Q: The target is an AB hydrolase-1 domain-containing protein.

Target sequence: MPEHVTIESGGVTLPGDLTVPAPANGLVIFAHGSDSSRHSPRNQYVAHVLNDAGLATLLFDLLSPEEAADRRNVFDIPLLADRLAAAHRWMADRHGDLPIGYFGASTGGAAALWTAGSGTDEVRAVVSRGGRVDLAGERLPHVTAPTLLIVGELDADVLEFNRQARRRMQCATDLQVVAGATHLFSEPGTLEQVAVLARDWFTARLASEDL

Starting minibinder: GMTKLEILYLAMRIYALPPGSPEYERDLRLLRDIVRRSPEAAAFVRRQLDEEGFSADFAEEVFA

A model of the two together, with the target as the first chain:
């Protein structure tokens, strides 16, 4: 039952799919990876698990089709982070009583941490799945949101990049290695583990302050 | 030499440059040299180019 929405940023219109369960206890905004979009089946699977746990989700396109075709934009983390920040403020205007977290995949994980390290918007939690968190670079020491890093056991280079990035972070962090998983978490049961880990992280941190 | 992360950043930098520019050609030659001299670097670069949003044409240029 997603609502089709549009988010204006940087002179472009970014389509999104918003799902708000009744009742909703928090909001998770998804930052998709390179070569992906709001239609990512993996992100949609995770979002569904979050919706069943009472979390609203926004899946949106970080770039217009024209922008995504331009090589200059594909790895431009500050640009992707600006788009995530615009989505954040759009959601806060509509549902300002709900705490907001980010779920980022691959380059989207970098965008999530870059945005969370900006200090301009209140982000309560971040989850990164196979994230290129090293690309968040100078922002890593400034992230205050509790951050869960999920990496596949067989994704050895990305795992090492995540270990290095974690050493630069000052916030509460956890690194979960999913046995048998590669970069895409396409192996039986691995994406389900991602979804359960993300659900538990967000429900613990996006709950009302009386918890 | 260059770390895996530095090699990845070199590839990302080249990808954002105008194809055929002097900077593009210079940095592409450097990346080609790295992958030709080190089987470990070649394997790493191939995995990164396949897993990220690089075009197939770019991968062909790197491994030409």
């Amino acid at each position: 039952m997603p609502e089709h929405v549009t988010i204006e940023s940087g002179g472009v219109t970014l389509p999104g799919d918003l799902t708000v369960p009744a009742p909703a206890n928090g909001l998770v905004i998804f930052a998709h990876g390179s070569d992906s979009s709001r239609h990512s089946p993996r992100n949609q699977y995770v979002a569904h698990v979050l919706n069943d746990a009472g979390l609203a989700t926004l899946l949106f396109d970080l770039l217009s089709p024209e922008e995504a075709a331009d090589r200059r934009n594909v790895f431009d983390i500050p640009l992707l982070a600006d788009r995530l920040a615009a989505a954040h403020r759009w959601m806060a205007d509509r549902h300002g009583d709900l705490p907001i977290g980010y779920f980022g995949a691959s380059t989207g994980g970098a965008a999530a941490l870059w945005t969370a390290g900006s200090g301009t918007d209140e982000v309560r939690a971040v989850v990164s799945r196979g994230g290129r968190v090293d690309l968040a670079g100078e922002r890593l020491p400034h992230v205050t949101a509790p951050t869960l890093l999920i990496v596949g056991e067989l994704d050895a280079d990305v795992l090492e990049f995540n270990r290095q990035a974690r050493r630069r972070m000052q916030c509460a962090t956890d690194l979960q290695v999913v046995a048998g998983a590669t970069h895409l978490f396409s192996e039986p049961g691995t994406l389900e583990q991602v979804a359960v880990l993300a659900r538990d992280w967000f429900t613990a941190r996006l709950a009302s302050e009386d918890l | 030499g260059m770390t895996k992360l530095e090699i990845l950043y070199l590839a990302m930098r080249i990808y954002a440059l105008p194809p055929g520019s002097p900077e593009y050609e210079r940095d592409l030659r450097l990346l080609r040299d790295i992958v030709r001299r080190s089987p470990e670097a070649a394997a790493f670069v191939r995995r990164q180019l396949d897993e990220e949003g690089f075009s197939a044409d770019f991968a062909e240029e790197v491994f030409a």

A: Every structure and outcome here is a computed prediction, with no experimental measurement behind it.

Q: Does the binder mutation A16→M reduce predicted binding to the target?

A: Yes, it reduces it sharply. Binder A16, in helix 1, only grazes target R71 and R72, and with methionine there the binder cannot be placed reliably. The longer side chain may lack room, though such light contacts leave the cause uncertain. The starting design remains the baseline, which changes only when a candidate improves on it.

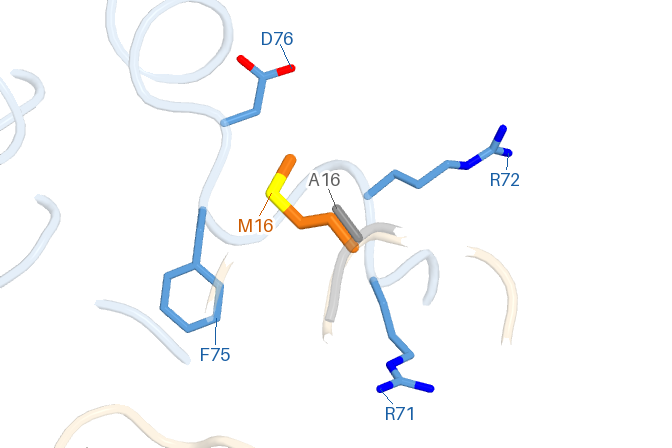
Binder A16→M near target R71, R72, F75 and D76, with the old side chain gray, the new one orange and target residues blue. In every panel, a dashed line is a polar contact in that particular model; some don't hold up in repeat predictions, and the text doesn't count them.

Q: Does K4→M lower the binder's predicted affinity?

A: Yes, by a large margin. Binder K4, in helix 1, forms a salt bridge with target D157 and lies against F161. Methionine keeps a greasy chain but gives up the charge, and no dependable complex emerges, which suggests that the salt bridge matters.

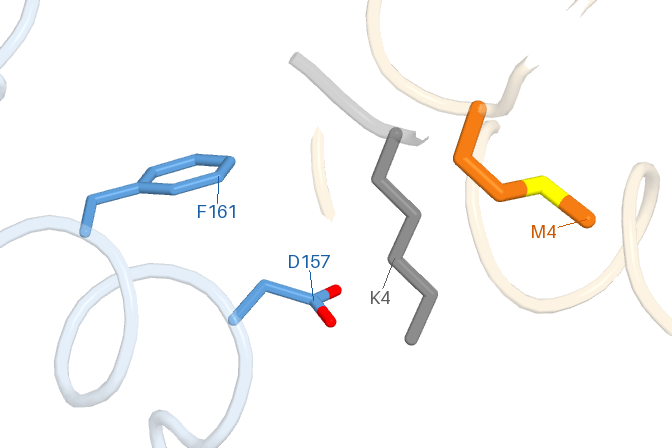
Binder K4→M beside target D157 and F161.

Q: Claim: F54→I with D57→I makes a better binder than the baseline. Agree or disagree?

A: Disagree; it is predicted to bind far worse. Binder F54, in a loop, rests on target F75, while binder D57, in helix 4, just reaches target R71. The candidate's placement is uncertain. Losing the aromatic pairing is a plausible cause, but the two mutations cannot be separated.

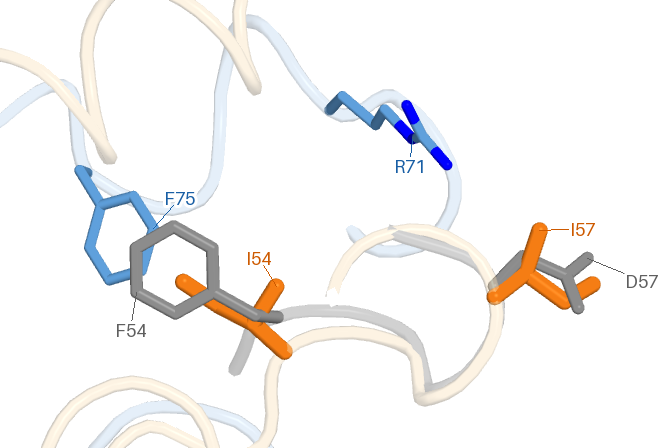
Binder F54→I and D57→I, overlaid on the baseline's pose, near target R71 and F75.

Q: With Q48→K and S55→D, is binding tighter or looser than the baseline's?

A: Much looser, by prediction. Binder Q48, in helix 3, hydrogen-bonds to target R132, and binder S55, in the loop, to target R71. No clear binding arrangement remains. Lysine might repel R132, although the aspartate could also contribute.

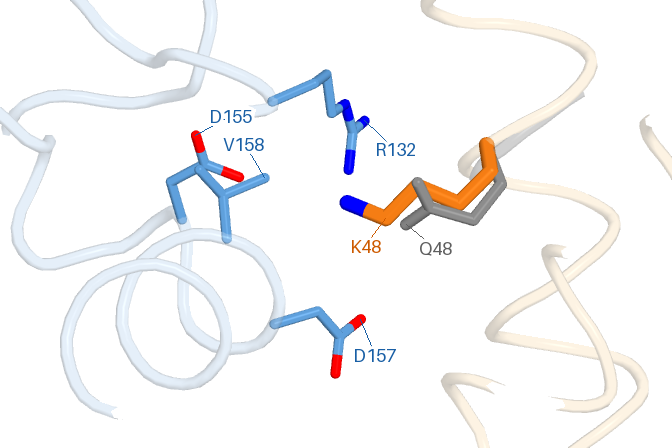
Binder Q48→K, overlaid on the baseline's pose, near target R132, D155, D157 and V158.

Q: Does F44→W reduce binding?

A: Yes, predicted binding falls. Binder F44, in helix 3, sits against target D157 and F161. Tryptophan is also aromatic, yet leaves the binder's position in doubt, perhaps because its double ring does not fit the space.

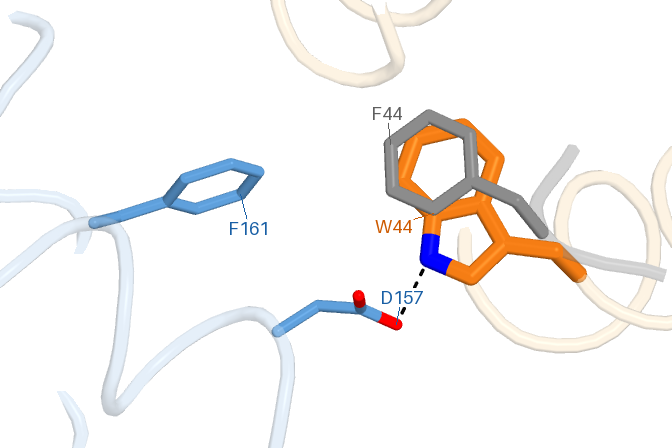
Binder F44→W beside target D157 and F161.

Q: Do K4→L and F58→I together reduce affinity?

A: Yes, computed affinity drops steeply, and there is no trustworthy pose. Leucine cannot make binder K4's salt bridge to target D157, while binder F58, in helix 4, has only a marginal contact with target R71 to lose. This echoes K4→M, though F58→I may share the blame.

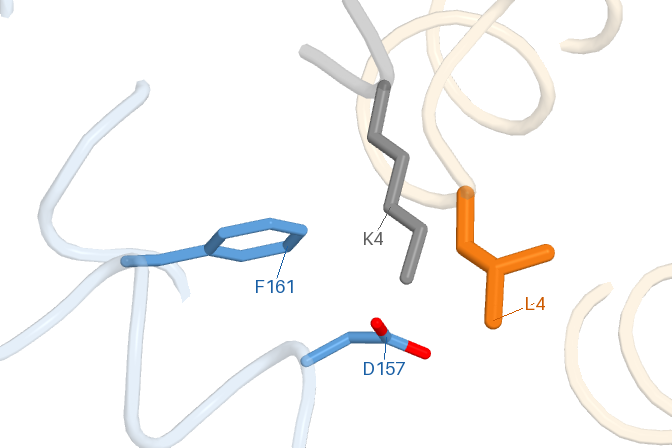
Binder K4→L beside target D157 and F161.

Q: Claim: the candidate with Y9→E and D57→P binds better than the baseline. Agree or disagree?

A: Disagree; it is predicted to be about equal, so neither mutation is kept. Binder Y9, in helix 1, hydrogen-bonds to the backbone of target D134 and leans on L135. Neither new residue holds a steady contact, and binder Q48, E51 and E52 lose interactions with target R132. However, binder L8 now meets R132, and binder Y15 gains a backbone hydrogen bond with target R71, which may compensate.

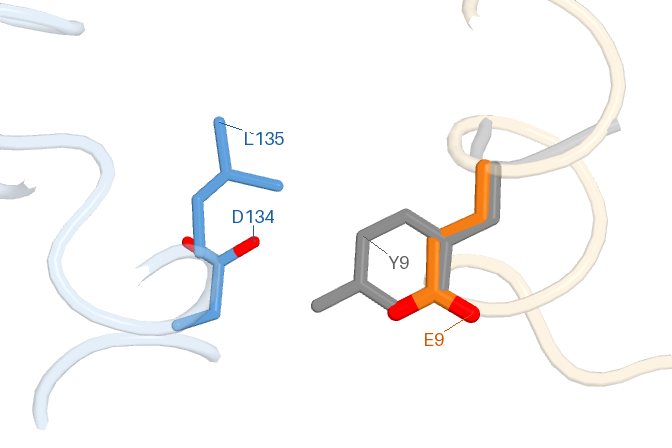
Binder Y9→E beside target D134 and L135.

Q: Do Y15→V and Q48→R make binding tighter or looser?

A: Far looser in the prediction, with no settled placement. Binder Y15, in helix 1, lies across target R71 and F75, which valine is probably too short to cover. Arginine at binder position 48 also replaces a hydrogen-bond partner of target R132 with a like charge. Either could be responsible.

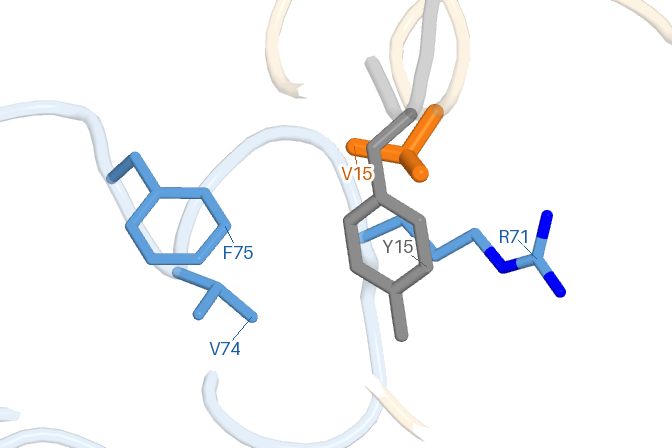
Binder Y15→V, overlaid on the baseline's pose, near target R71, V74 and F75.

Q: Does F44→Y reduce binding?

A: Yes, modelled binding falls greatly. Tyrosine adds only a hydroxyl to the ring lying against target D157 and F161, yet the complex becomes uncertain. Together with the tryptophan result, this suggests a snug site that tolerates neither added bulk nor a polar group well.

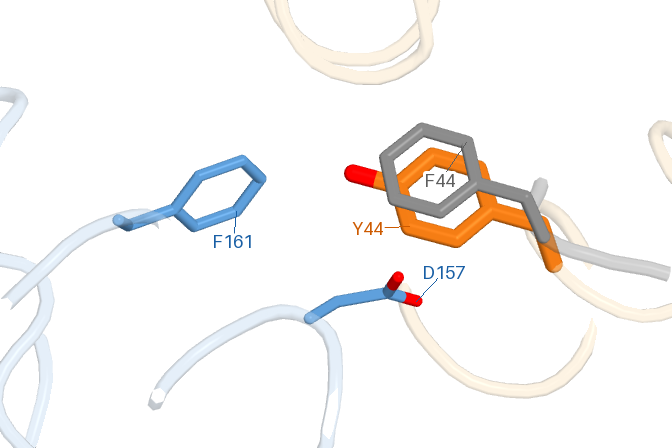
Binder F44→Y beside target D157 and F161.

Q: Does E51→Q reduce the binder's affinity?

A: No, it raises predicted affinity. Binder E51, in helix 3, makes a salt bridge with target R132 and touches H183, but also sits near the negative D155. Glutamine stays against target H183 and adds a hydrogen bond to it. Binder Q48 gains a hydrogen bond to target D157, while binder E52 loses one to target S34. Relief from charge repulsion, with the new bonds, probably outweighs the lost salt bridge. E51→Q joins the baseline.

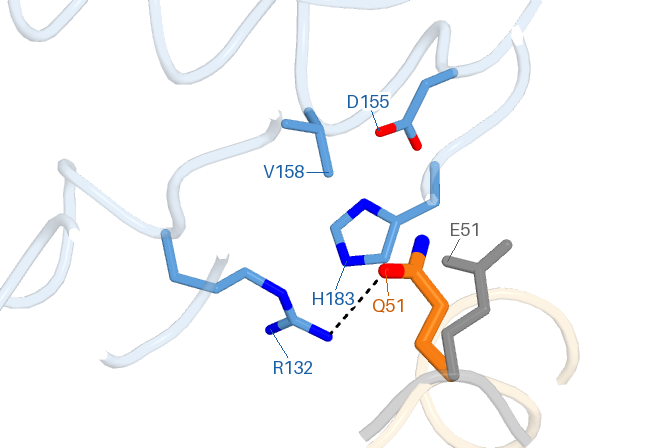
Binder E51→Q among target R132, D155, V158 and H183.

Q: Claim: L5→T improves on this new baseline. Agree or disagree?

A: Disagree; it is expected to bind worse. Binder L5, in helix 1, nestles against target D134 and F161, whereas threonine only skims F161 and Q164. Contacts appear elsewhere, including a salt bridge from binder E52 to target R42, but apparently do not repay the lost hydrophobic cover.

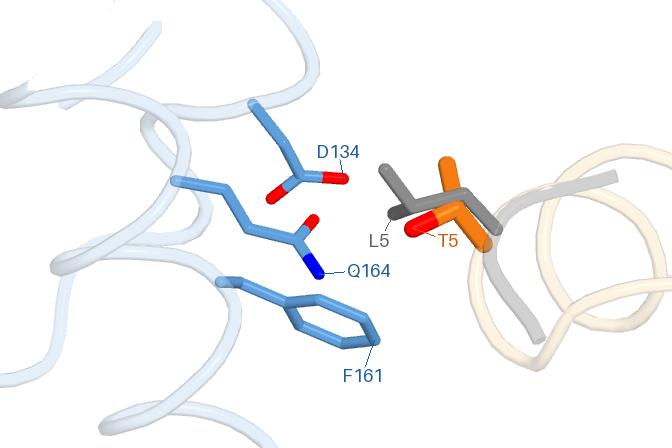
Binder L5→T near target D134, F161 and Q164.

Q: Is the candidate with E52→V and F54→A a tighter or a looser binder?

A: A much looser one, as modelled. In the baseline, binder E52 in helix 3 touches target S34, and binder F54 meets target F75. The candidate finds no convincing pose. Alanine removes the ring, and branched valine generally suits helices poorly, so both may hurt.

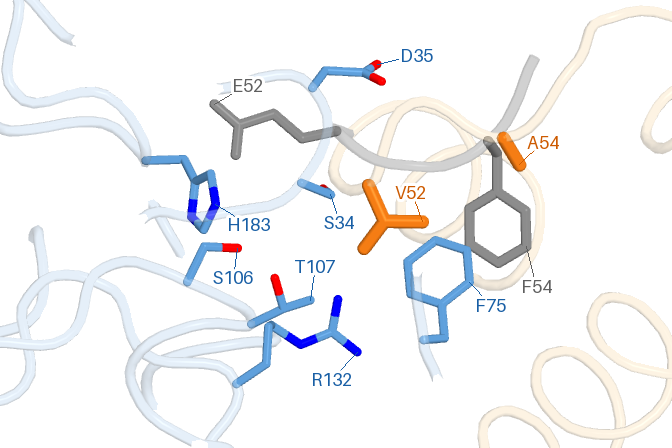
Binder E52→V and F54→A near target S34, F75, S106, R132 and H183.

Q: Does M12→E reduce binding?

A: No, it greatly increases predicted binding. Binder M12, in helix 1, lies against target F75 and L135. Glutamate keeps the F75 contact and forms a salt bridge with target R132. Binder L8 also settles against target R132 and F161, while binder K4 loses touch with F161. The likely gain is a charge partner for R132, at a position whose earlier contacts look purely hydrophobic. M12→E is carried forward with E51→Q.

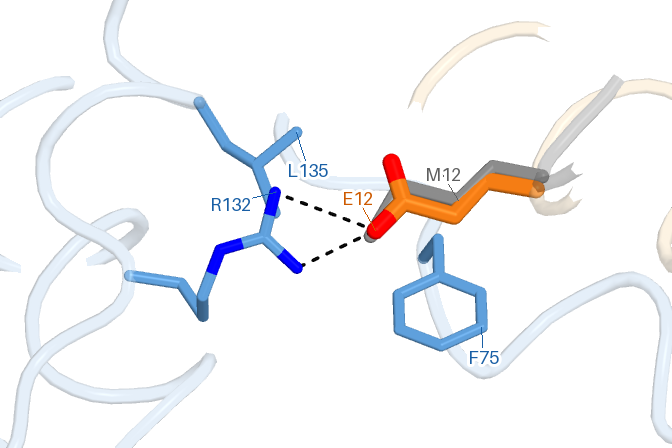
Binder M12→E beside target F75, R132 and L135.

Q: Do P19→L and R47→H lower affinity?

A: Yes, they lower computed affinity. Binder position 19, in a loop, brushes target R71 with either side chain. Binder R47, in helix 3, forms a salt bridge with target D157, which the shorter, mostly neutral histidine scarcely reaches. That loss is the likelier cause, though it is not tested alone.

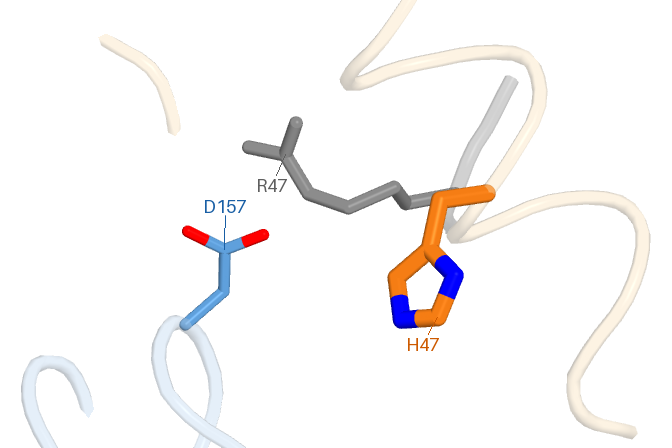
Binder R47→H beside target D157.

Q: Claim: L8→F with R47→K beats the baseline. Agree or disagree?

A: Disagree; predicted binding is far worse. Phenylalanine at binder position 8, in helix 1, contacts target R132 and F161 as leucine does. Lysine, despite its charge, loses the salt bridge to target D157 and merely grazes L154. Hydrogen bonds shift too: binder Y15, Q48 and G53 lose theirs, while binder Q51 and E52 gain bonds to target D155 and H183, respectively. The bulkier ring or lysine's shorter reach may disturb the fit.

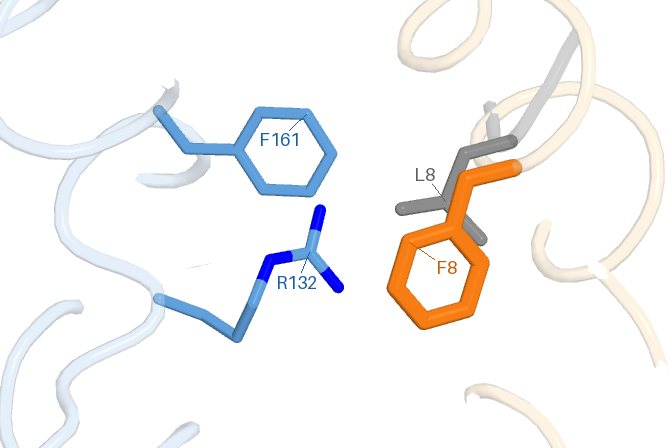
Binder L8→F beside target R132 and F161.

Q: With E52→S and F58→Q, does the binder hold more tightly or more loosely?

A: Far more loosely, the prediction says, and its position is unresolved. In this baseline, binder E52 hydrogen-bonds to target S106 and touches L184, while binder F58 is at the fringe of target R71. Serine may leave a gap, or losing F58 may unsettle the binder's own fold.

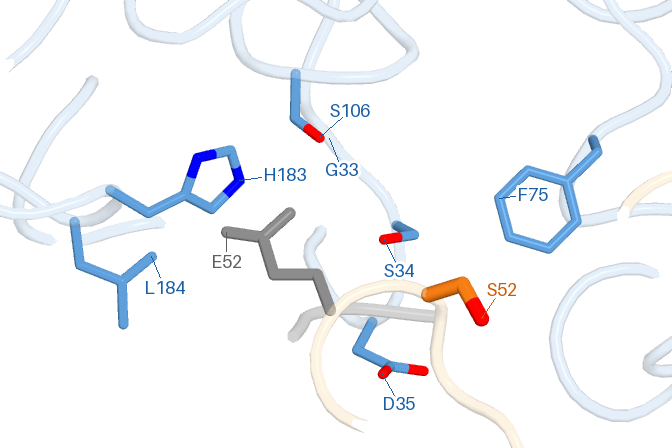
Binder E52→S, overlaid on the baseline's pose, near target S34, S106, H183 and L184.

Q: Do E52→M and S55→E reduce binding?

A: No, they increase predicted binding. Binder M52 trades glutamate's contacts with target S106 and L184 for contact with F75 and R132 and a backbone hydrogen bond with S34. Binder S55 hardly reaches target R71 in this baseline, whereas E55 lies along it and forms a salt bridge. Binder D57 also pairs with R71, and binder Q51 bonds to target D155, though binder Y15 and G53 lose backbone hydrogen bonds. Nonpolar contact and charge pairing may both help, but their shares are unknown. Both mutations enter the baseline.

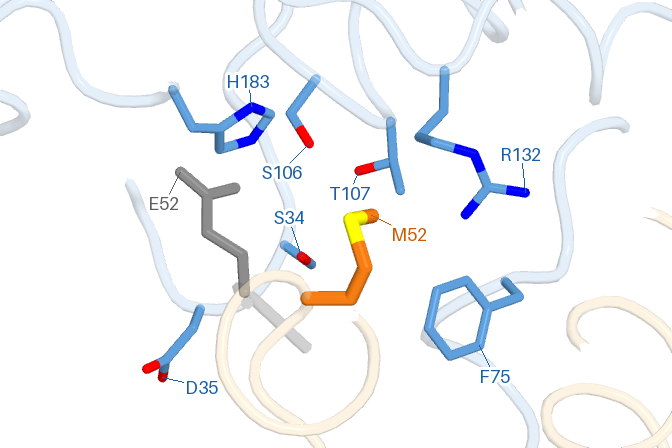
Binder E52→M among target S34, F75, S106, R132 and H183.

Q: Do L8→W and F54→R reduce affinity?

A: Yes, expected affinity falls heavily, and no reliable complex is found. Binder L8 fits against target R132 and F161, where tryptophan may be too large. Arginine removes binder F54's ring from target F75 and adds positive charge to a loop near target R71. Either mutation could explain the drop.

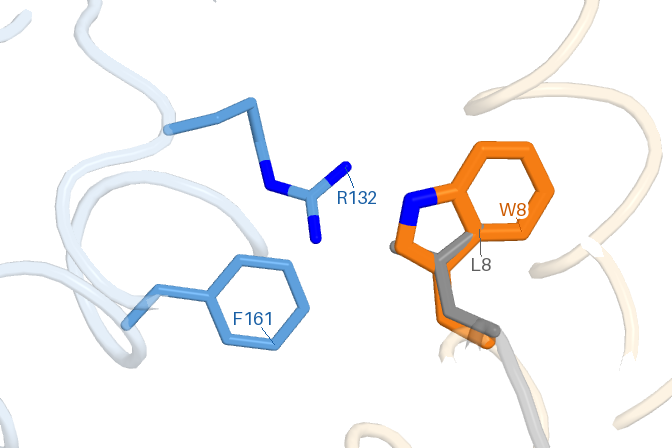
Binder L8→W beside target R132 and F161.

Q: Which design is best overall?

A: The one carrying M12→E, E51→Q, E52→M and S55→E. It is predicted to bind far better than the starting design, and its interface is modelled with confidence.

Final sequence: GMTKLEILYLAERIYALPPGSPEYERDLRLLRDIVRRSPEAAAFVRRQLDQMGFEADFAEEVFA

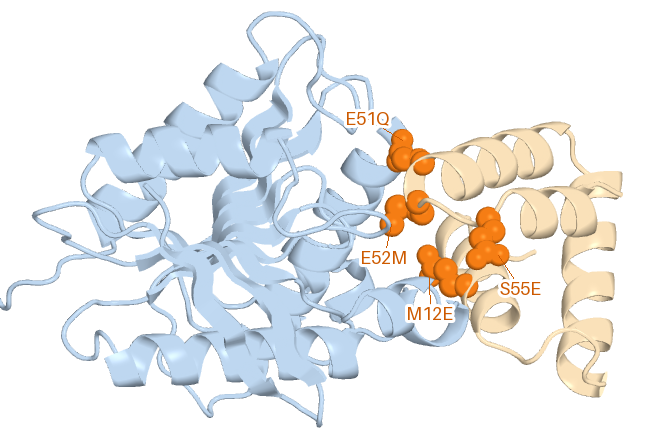
The whole final complex, with the target pale blue, the binder pale orange and side chains that differ from the start as orange spheres.

Q: What does this target want from a binder?

A: The predictions favor matched charges around nonpolar contacts with target F75 and F161. Near target D157 and F161, they favor positive K4 and R47 on the binder, leucines at positions 5 and 8, and phenylalanine at 44. Target R132 is best served by glutamate at binder position 12, the clearest single gain. Near target D155 and D157, neutral hydrogen-bonding glutamines suit binder positions 51 and 48.

Around target F75, the favored binder has aromatic Y15 and F54 and a long, nonpolar M52, with its acidic E55 and D57 facing target R71. The evidence for these, and for binder positions 8, 47 and 48, comes from paired mutations and is less certain.

On the binder, the predictions argue against removing the charge at 4, putting a small polar residue at 5, enlarging the ring at 44 or leaving an acid at 51. More tentatively, they disfavor aromatic bulk at 8, shorter side chains at 47 or 52, positive charge at 48, and losing the rings at 15 and 54.